# Helical minibinder variants against a bacterial NIPSNAP protein

The target is a bacterial NIPSNAP domain-containing protein.

Target sequence: MVVDFRQYTLKTGAVQAFLEMFQNEGLEPQRRILGNFMGLYRTEIGDINQIVMMFGYRDAGERERRRAALYKDPAFSAYLKKARELIVKQEVRLLVAAPCNPRIDGVEA

Starting binder sequence: GPNLSEEEKQRRLDQFRELMGDGKQQQRQRFQQYLQAADQDRAAADNAAMYVGALMDQVEDRLIQSQSPQEKQELEQLFERLLELQERLLQ

A model of the two together, with the target as the first chain:
Amino acid sequence: MVVDFRQYTLKTGAVQAFLEMFQNEGLEPQRRILGNFMGLYRTEIGDINQIVMMFGYRDAGERERRRAALYKDPAFSAYLKKARELIVKQEVRLLVAAPCNPRIDGVEA
Amino acid sequence: GPNLSEEEKQRRLDQFRELMGDGKQQQRQRFQQYLQAADQDRAAADNAAMYVGALMDQVEDRLIQSQSPQEKQELEQLFERLLELQERLLQ
């Protein structure tokens, strides 16, 4: 199992607007096409203009196939153009699960 | 056929390097080997597609930071060309 860990630094004061835009416009295409939404979090202590989201996949090939399909989705494309205006920096990590981690249903090696 | 020629794949990667700068040499060499084998080796195609995905992430990072409408347009075009390459590799 691999995890696509995505951290975004947002413009000062943009967290609420980003969360609303994600909930209203970004979530549906991502859940439909990526399928394994693990969560969206805001930083409460630390760098308060940061959010983190994670998606799980069986392997890197599945991640690439689902993300390629996502970029072609008109609803996601429209959302992404708006969301980029709120983002100052993107940090992406593809993580490999440790053997101790619980399995995620529908995502197998 | 509907697959991108080796020359066209290389042109899109050259465009990336011109706009984004050079990456690590070892990763580029390994990626080039995967890309050359991709039409005949599923594992090589999957590895190449993963590298293209990393390049697309870098283009998106630059799009976020760009203040130039012209640069944004060039980066969006590059992203589309990389996405098309990635889709072919994933078939």

However reasonable they look, all structures and binding effects here are computed, not measured.

## Ile64 to Ala

The first replacement shortens Ile64, on binder helix 3, which rests against target Ile87, Val88 and Gln90. Predicted binding is essentially unchanged, and the starting design remains the parent sequence, the one on which new variants are built.

Alanine still reaches target Ile87 and Val88. Some other contacts disappear, while binder Asp57 gains a salt bridge to target Arg6 and touches target Val92. The gains and losses may simply cancel.

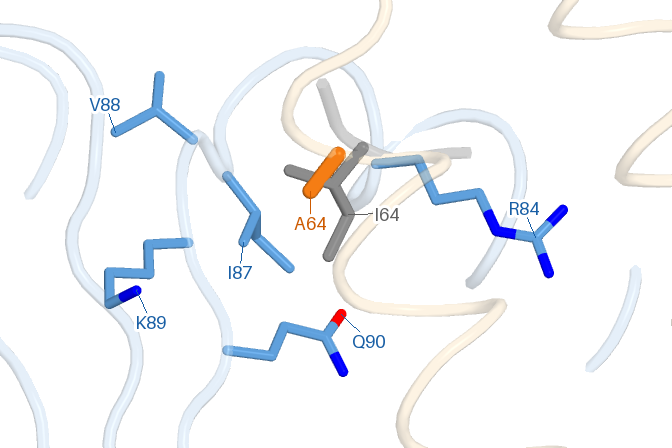
Binder Ile64 to Ala, with the old side chain gray, the new one orange, and target Arg84, Ile87, Val88, Lys89 and Gln90 blue. In every panel, a dashed line is a polar contact in that particular model; the text follows the consensus of the predictions, so the two can differ.

## Asp57 to Leu, Glu60 to Trp and Leu63 to Gln

All three positions lie on binder helix 3. Asp57 grazes target Arg63, Tyr71 and Gln90. Binder Glu60 hydrogen-bonds to target Tyr71 and forms a salt bridge with target Arg84, which binder Leu63 also touches. This variant underperforms in silico and is dropped.

It has no reliable modelled placement, so its contacts cannot be read. Removing acids beside target arginines could be costly, but no single replacement can be blamed from this result.

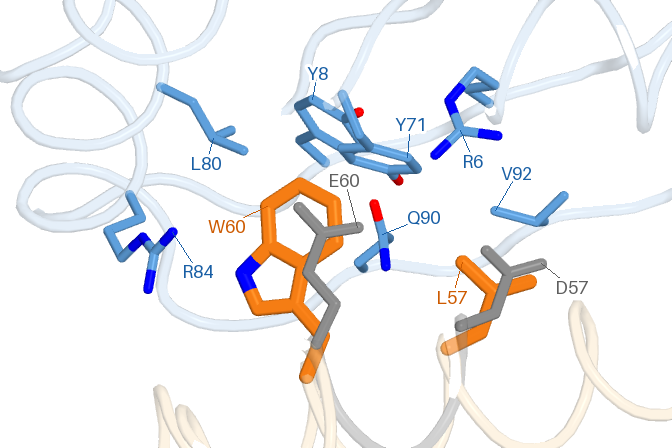
Binder Glu60 to Trp and Asp57 to Leu, with target residues including Arg6, Tyr71, Arg84 and Gln90.

## Leu63 to Gln

Here only binder Leu63, lying against target Arg84, becomes glutamine. Predicted binding is weaker, so the parent sequence keeps leucine.

Again the binding geometry is uncertain. Arginine has a nonpolar stem beneath its charged tip, and a hydrophobic neighbour may suit that stem, or the binder's own fold, better than an amide does.

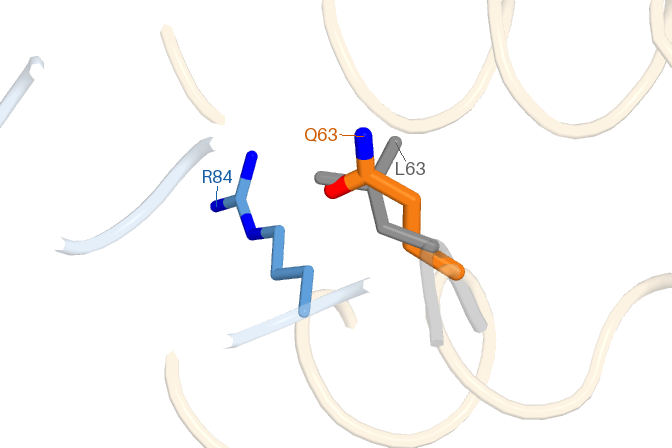
Binder Leu63 to Gln beside target Arg84.

## Glu60 to Met

Binder Glu60, the polar partner of target Tyr71 and Arg84, becomes the uncharged methionine. The modelled interaction gets stronger, and Met60 enters the parent sequence.

Methionine settles against target Leu80. Binder Asp57 gains a salt bridge to target Arg6 and a backbone hydrogen bond with target Gln90, while binder Met50 reaches target Leu94. Binder Asp61 loses its hydrogen bond to target Gln90, and binder Leu63 loosens from target Arg84. A flexible nonpolar chain probably lets helix 3 seat better, outweighing the polar bonds given up.

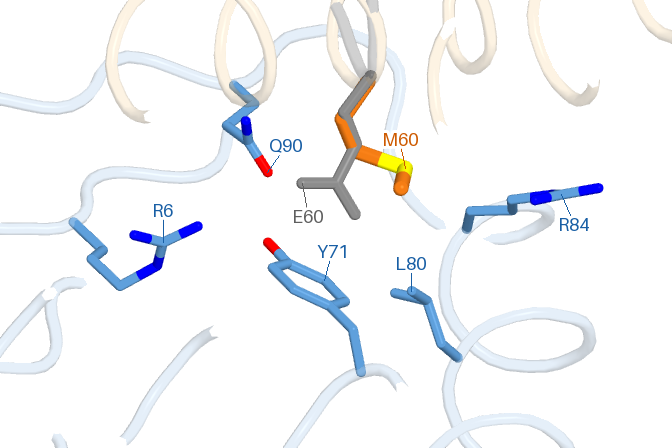
Binder Glu60 to Met among target Arg6, Tyr71, Leu80, Arg84 and Gln90.

## Phe79 to Val

On binder helix 4, Phe79 leans on target Tyr71. With valine in its place, the variant underperforms in silico and is set aside.

Val79 makes no lasting contact with the target, and binder Met56 also loses its hold on target Tyr71. Valine is probably too short to maintain this hydrophobic cluster.

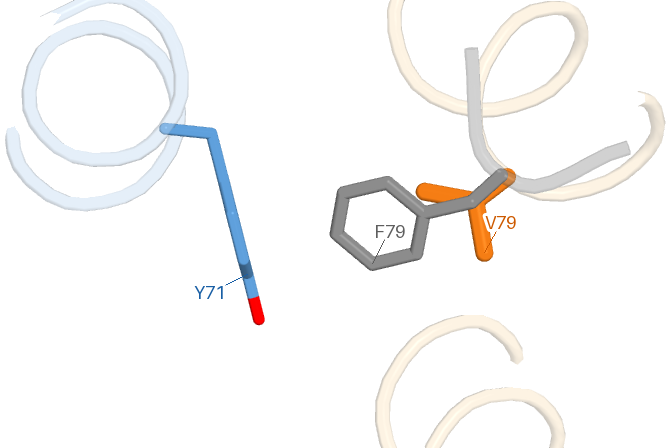
Binder Phe79 to Val with target Tyr71.

## Met50 to His

This replacement puts histidine at binder Met50, which spans target Ala60 and Leu94 from helix 3. The modelled interaction gets weaker, and methionine stays.

Histidine keeps target Ala60 but misses Leu94, and a regained contact between binder Ile64 and target Gln90 does not compensate. A rigid, polar ring seems less suited to this nonpolar patch than a flexible thioether chain.

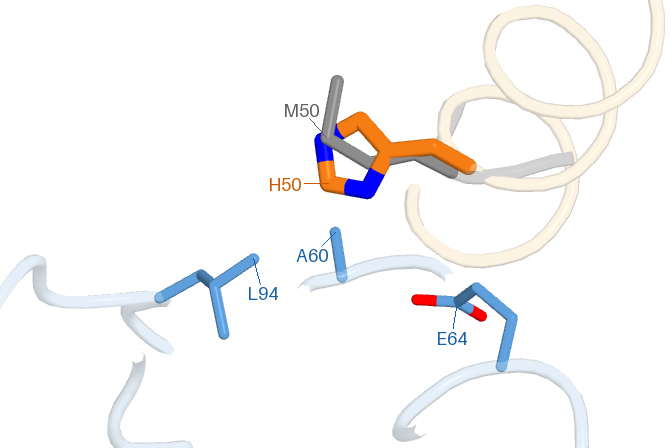
Binder Met50 to His near target Ala60, Glu64 and Leu94.

## Leu63 to Ile

Binder Leu63, now only brushing target Arg84, is exchanged for its isomer isoleucine. Predicted binding is stronger, and Ile63 is carried forward.

Isoleucine touches that arginine just as lightly, so the contacts do not explain the gain. Taken with the glutamine variant, it suggests that this position prefers a hydrophobic side chain and is sensitive to its shape.

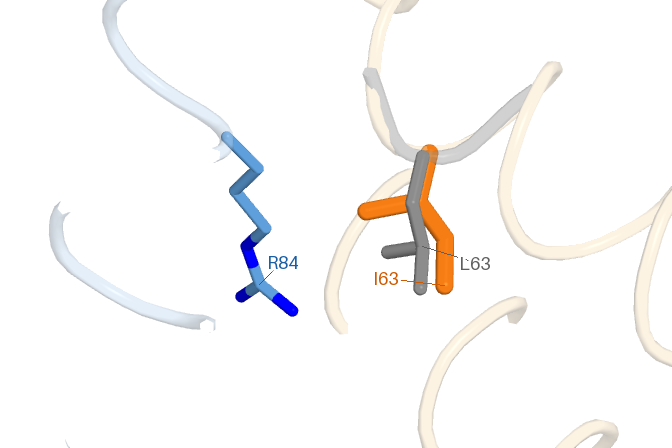
Binder Leu63 to Ile beside target Arg84.

## Arg42 to Tyr, Asp57 to Leu and Ile64 to Asp

Along binder helix 3, Arg42 sits near the likewise positive target Arg65. Binder Asp57 forms salt bridges with target Arg6 and Arg63, makes a backbone hydrogen bond with target Gln90 and touches target Val92. Binder Ile64 covers target Ile87 and Val88. With all three replaced, predicted binding is far weaker, and the variant is discarded.

No dependable binding geometry emerges. Leucine cannot form the salt bridges, and aspartate brings charge to a nonpolar patch. Either could hurt, but their effects are not separated here.

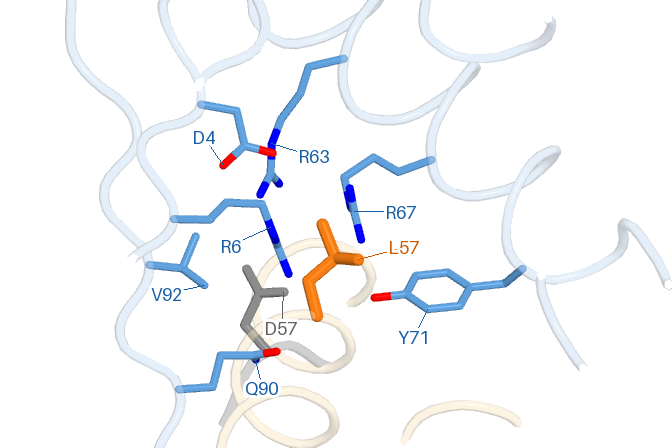
Binder Asp57 to Leu, with the variant laid onto the parent's pose, among target residues including Arg6, Arg63, Gln90 and Val92.

## Gln58 to Glu and Pro69 to Glu

Glutamates replace binder Gln58 on helix 3 and Pro69 on helix 4, neither of which consistently touches the target. The variant outperforms the parent sequence in silico, and both replacements are kept.

Neither glutamate makes a steady contact. Extra negative charge might complement the arginine-rich site from a distance, or removing proline might alter helix 4, but the credit cannot be divided.

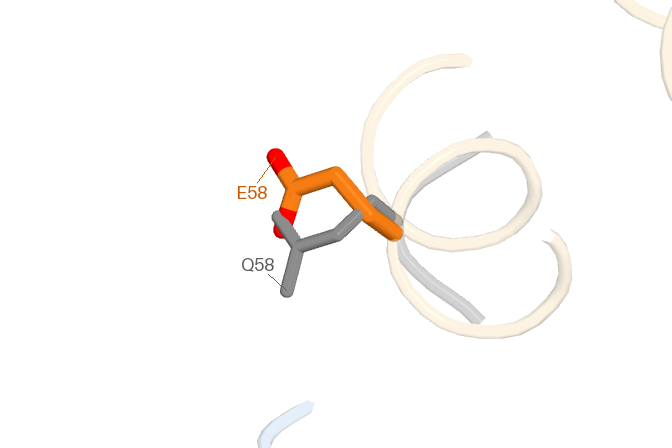
Binder Gln58 to Glu, with no target residue close enough to draw.

## Arg42 to Met

Methionine at binder Arg42 removes the positive charge close to target Arg65. The modelled interaction gets weaker, so arginine is retained.

Met42 finds no stable partner on the target. The salt bridge from binder Asp46 to target Arg65 disappears, as does the contact between binder Met50 and target Leu94. Binder Arg42 may help position Asp46, one helical turn away, which would make an apparent repulsion part of a useful charge network.

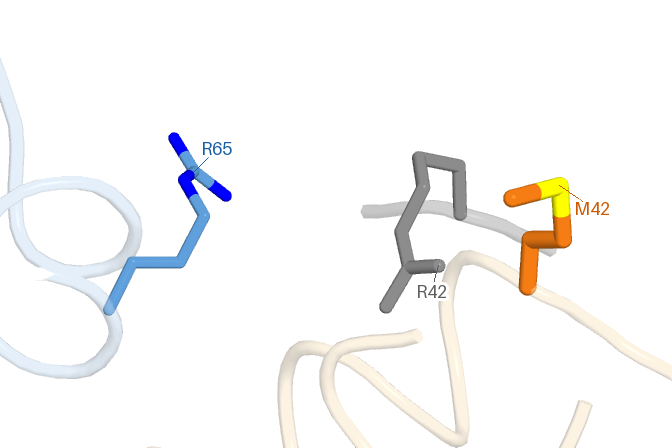
Binder Arg42 to Met with target Arg65.

## Gly1 to Pro, Leu82 to Tyr and Leu85 to Ile

These replacements affect the binder's N-terminal Gly1 and its helix 4 residues Leu82 and Leu85, all without sustained target contact. Together they make predicted binding stronger, and all three join the parent sequence.

The new side chains also stay off the target, but binder Leu83 now touches target Lys72. A small adjustment of helix 4 is a possible cause, although no replacement is tested alone.

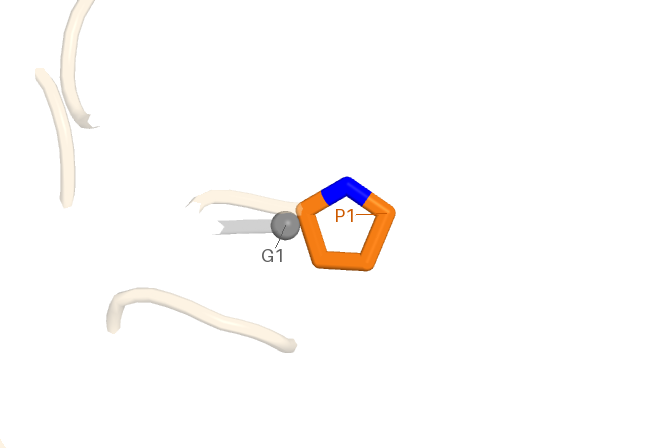
Binder Gly1 to Pro, with no target residue within drawing range.

## Asp57 to Trp

Tryptophan replaces binder Asp57, which pairs with target Arg6 and Arg63 and also contacts target Gln90 and Val92. The variant underperforms in silico by a wide margin and is not kept.

Of those partners, tryptophan retains only Val92. Binder Ala49 and Met50 lose their packing against the target, although binder Ile64 and Gln65 gain contacts with target Gln90 and Val88, respectively. A bulky neutral ring likely leaves the arginines without a countercharge and displaces helix 3.

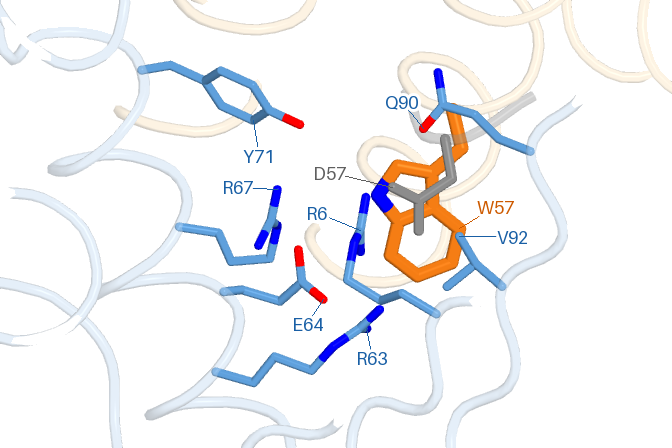
Binder Asp57 to Trp among target residues including Arg6, Arg63, Gln90 and Val92.

## Tyr34 to Glu and Val59 to Thr

Binder Tyr34 on helix 2 and Val59 on helix 3 have no regular target partners. When they become glutamate and threonine, the modelled interaction gets much weaker, and the parent sequence stands.

Neither new residue engages the target. Binder Asp46, Met50 and Met60 lose contact with target Gly61, Leu94 and Gln90, respectively, while binder Leu83 gains target Tyr71. The more polar side chains may disturb the internal packing that supports helix 3, though their separate effects are unknown.

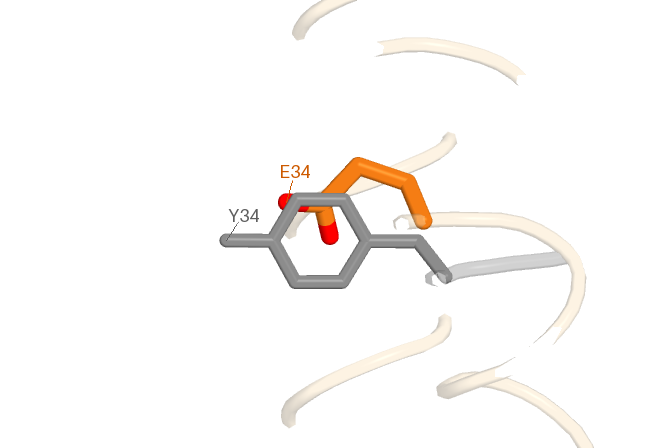
Binder Tyr34 to Glu, with the old binder laid onto the new pose and no target residue near enough to draw.

## Phe79 to Ile

Binder Phe79, against target Tyr71, now becomes isoleucine, one carbon larger than valine. Predicted binding is weaker, and phenylalanine remains.

Ile79 has no steady target contact. Binder Met60 and Leu83 pick up target Tyr71, but target Lys72 loses its contact with binder Leu83 and its salt bridge with binder Glu87. Both smaller, branched replacements suggest that this site needs the reach or flat face of an aromatic ring.

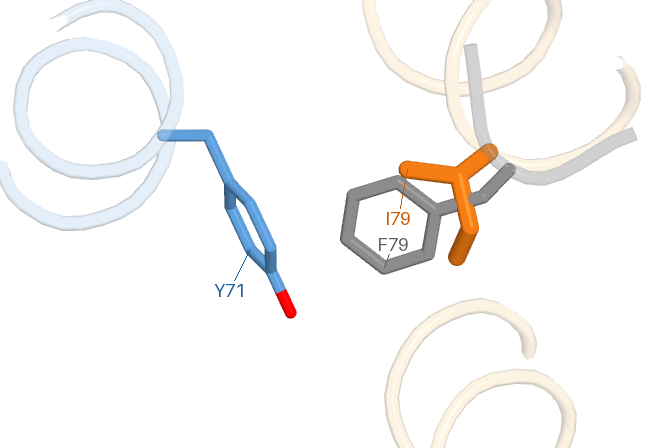
Binder Phe79 to Ile with target Tyr71.

## Gln26 to Glu, Val59 to Thr and Leu78 to Glu

This variant changes binder Gln26, Val59 and Leu78, on helices 2, 3 and 4, none in persistent contact with the target. It underperforms in silico and is left behind.

The new residues form no lasting target contacts either. Binder Arg42 is no longer close to target Arg65, binder Leu90 loses its backbone hydrogen bond to that arginine, and binder Met50 leaves target Leu94. Poorer internal packing is again plausible. Val59 to Thr is a suspect shared with the Tyr34 variant, but it is never isolated.

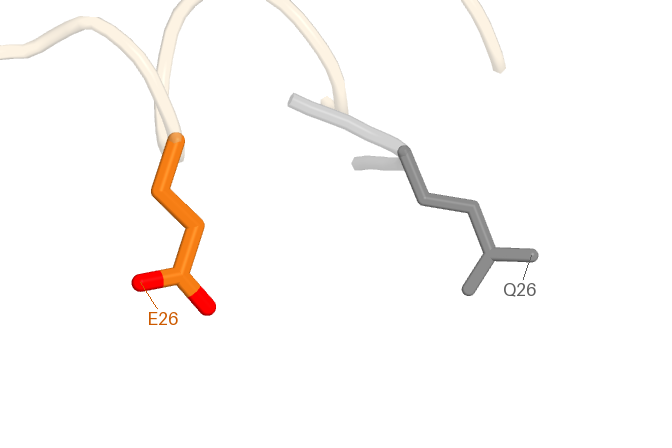
Binder Gln26 to Glu, with the old binder laid onto the new pose and no target residue in drawing range.

## Gly53 to Arg

Binder Gly53, on helix 3, makes only glancing contact with target Glu64. With arginine there, the modelled interaction gets far weaker, so glycine stays.

The variant cannot be placed on the target with confidence. Glycine probably permits a close approach that leaves no room for a long side chain, and nearby target Arg63 and Arg67 may repel the added charge.

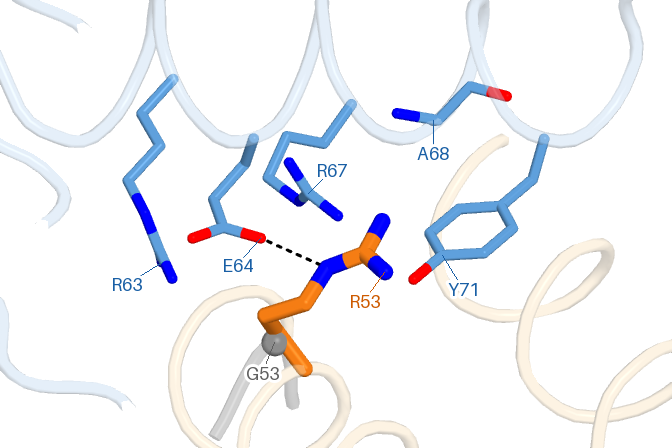
Binder Gly53 to Arg with target Arg63, Glu64, Arg67, Ala68 and Tyr71.

## The resulting design

The best design combines Gly1 to Pro, Gln58 to Glu, Glu60 to Met, Leu63 to Ile, Pro69 to Glu, Leu82 to Tyr and Leu85 to Ile. Its predicted binding is far stronger than that of the starting design, and its interface is modelled with confidence.

Final binder sequence: PPNLSEEEKQRRLDQFRELMGDGKQQQRQRFQQYLQAADQDRAAADNAAMYVGALMDEVMDRIIQSQSEQEKQELEQLFERYLEIQERLLQ

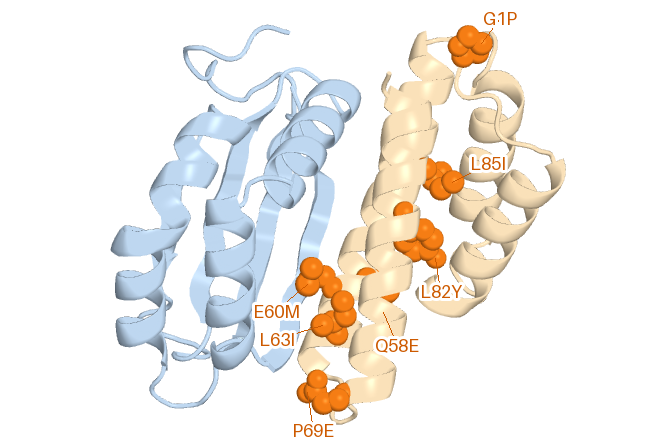
The final complex, with the target pale blue, the binder pale orange and side chains that differ from the start as orange spheres.

## What the predictions favor

Binder helices 3 and 4 carry the interface. On helix 3, the predictions favor a small acid at position 57, facing target Arg6 and Arg63. They also favor flexible nonpolar chains at binder Met50, against target Ala60 and Leu94, and at binder Met60, which ends up against target Gln90. Isoleucine is the best residue tried at binder position 63, while position 64 accepts isoleucine or, in the starting design, alanine.

On helix 4, aromatic Phe79 is preferred against target Tyr71, which binder Met56 also touches. Binder Leu83 and Leu90 add packing, and binder Asp46, Glu76 and Glu87 pair with target Arg65, Arg84 and Lys72, respectively, although none of these supporting positions is varied.

The predictions argue against replacing binder Asp57 with a large hydrophobic residue, shrinking Phe79, putting arginine at Gly53, or removing Arg42 merely because it lies near a like charge. They also suggest caution in making the binder's hydrophobic residues polar, even where these do not touch the target.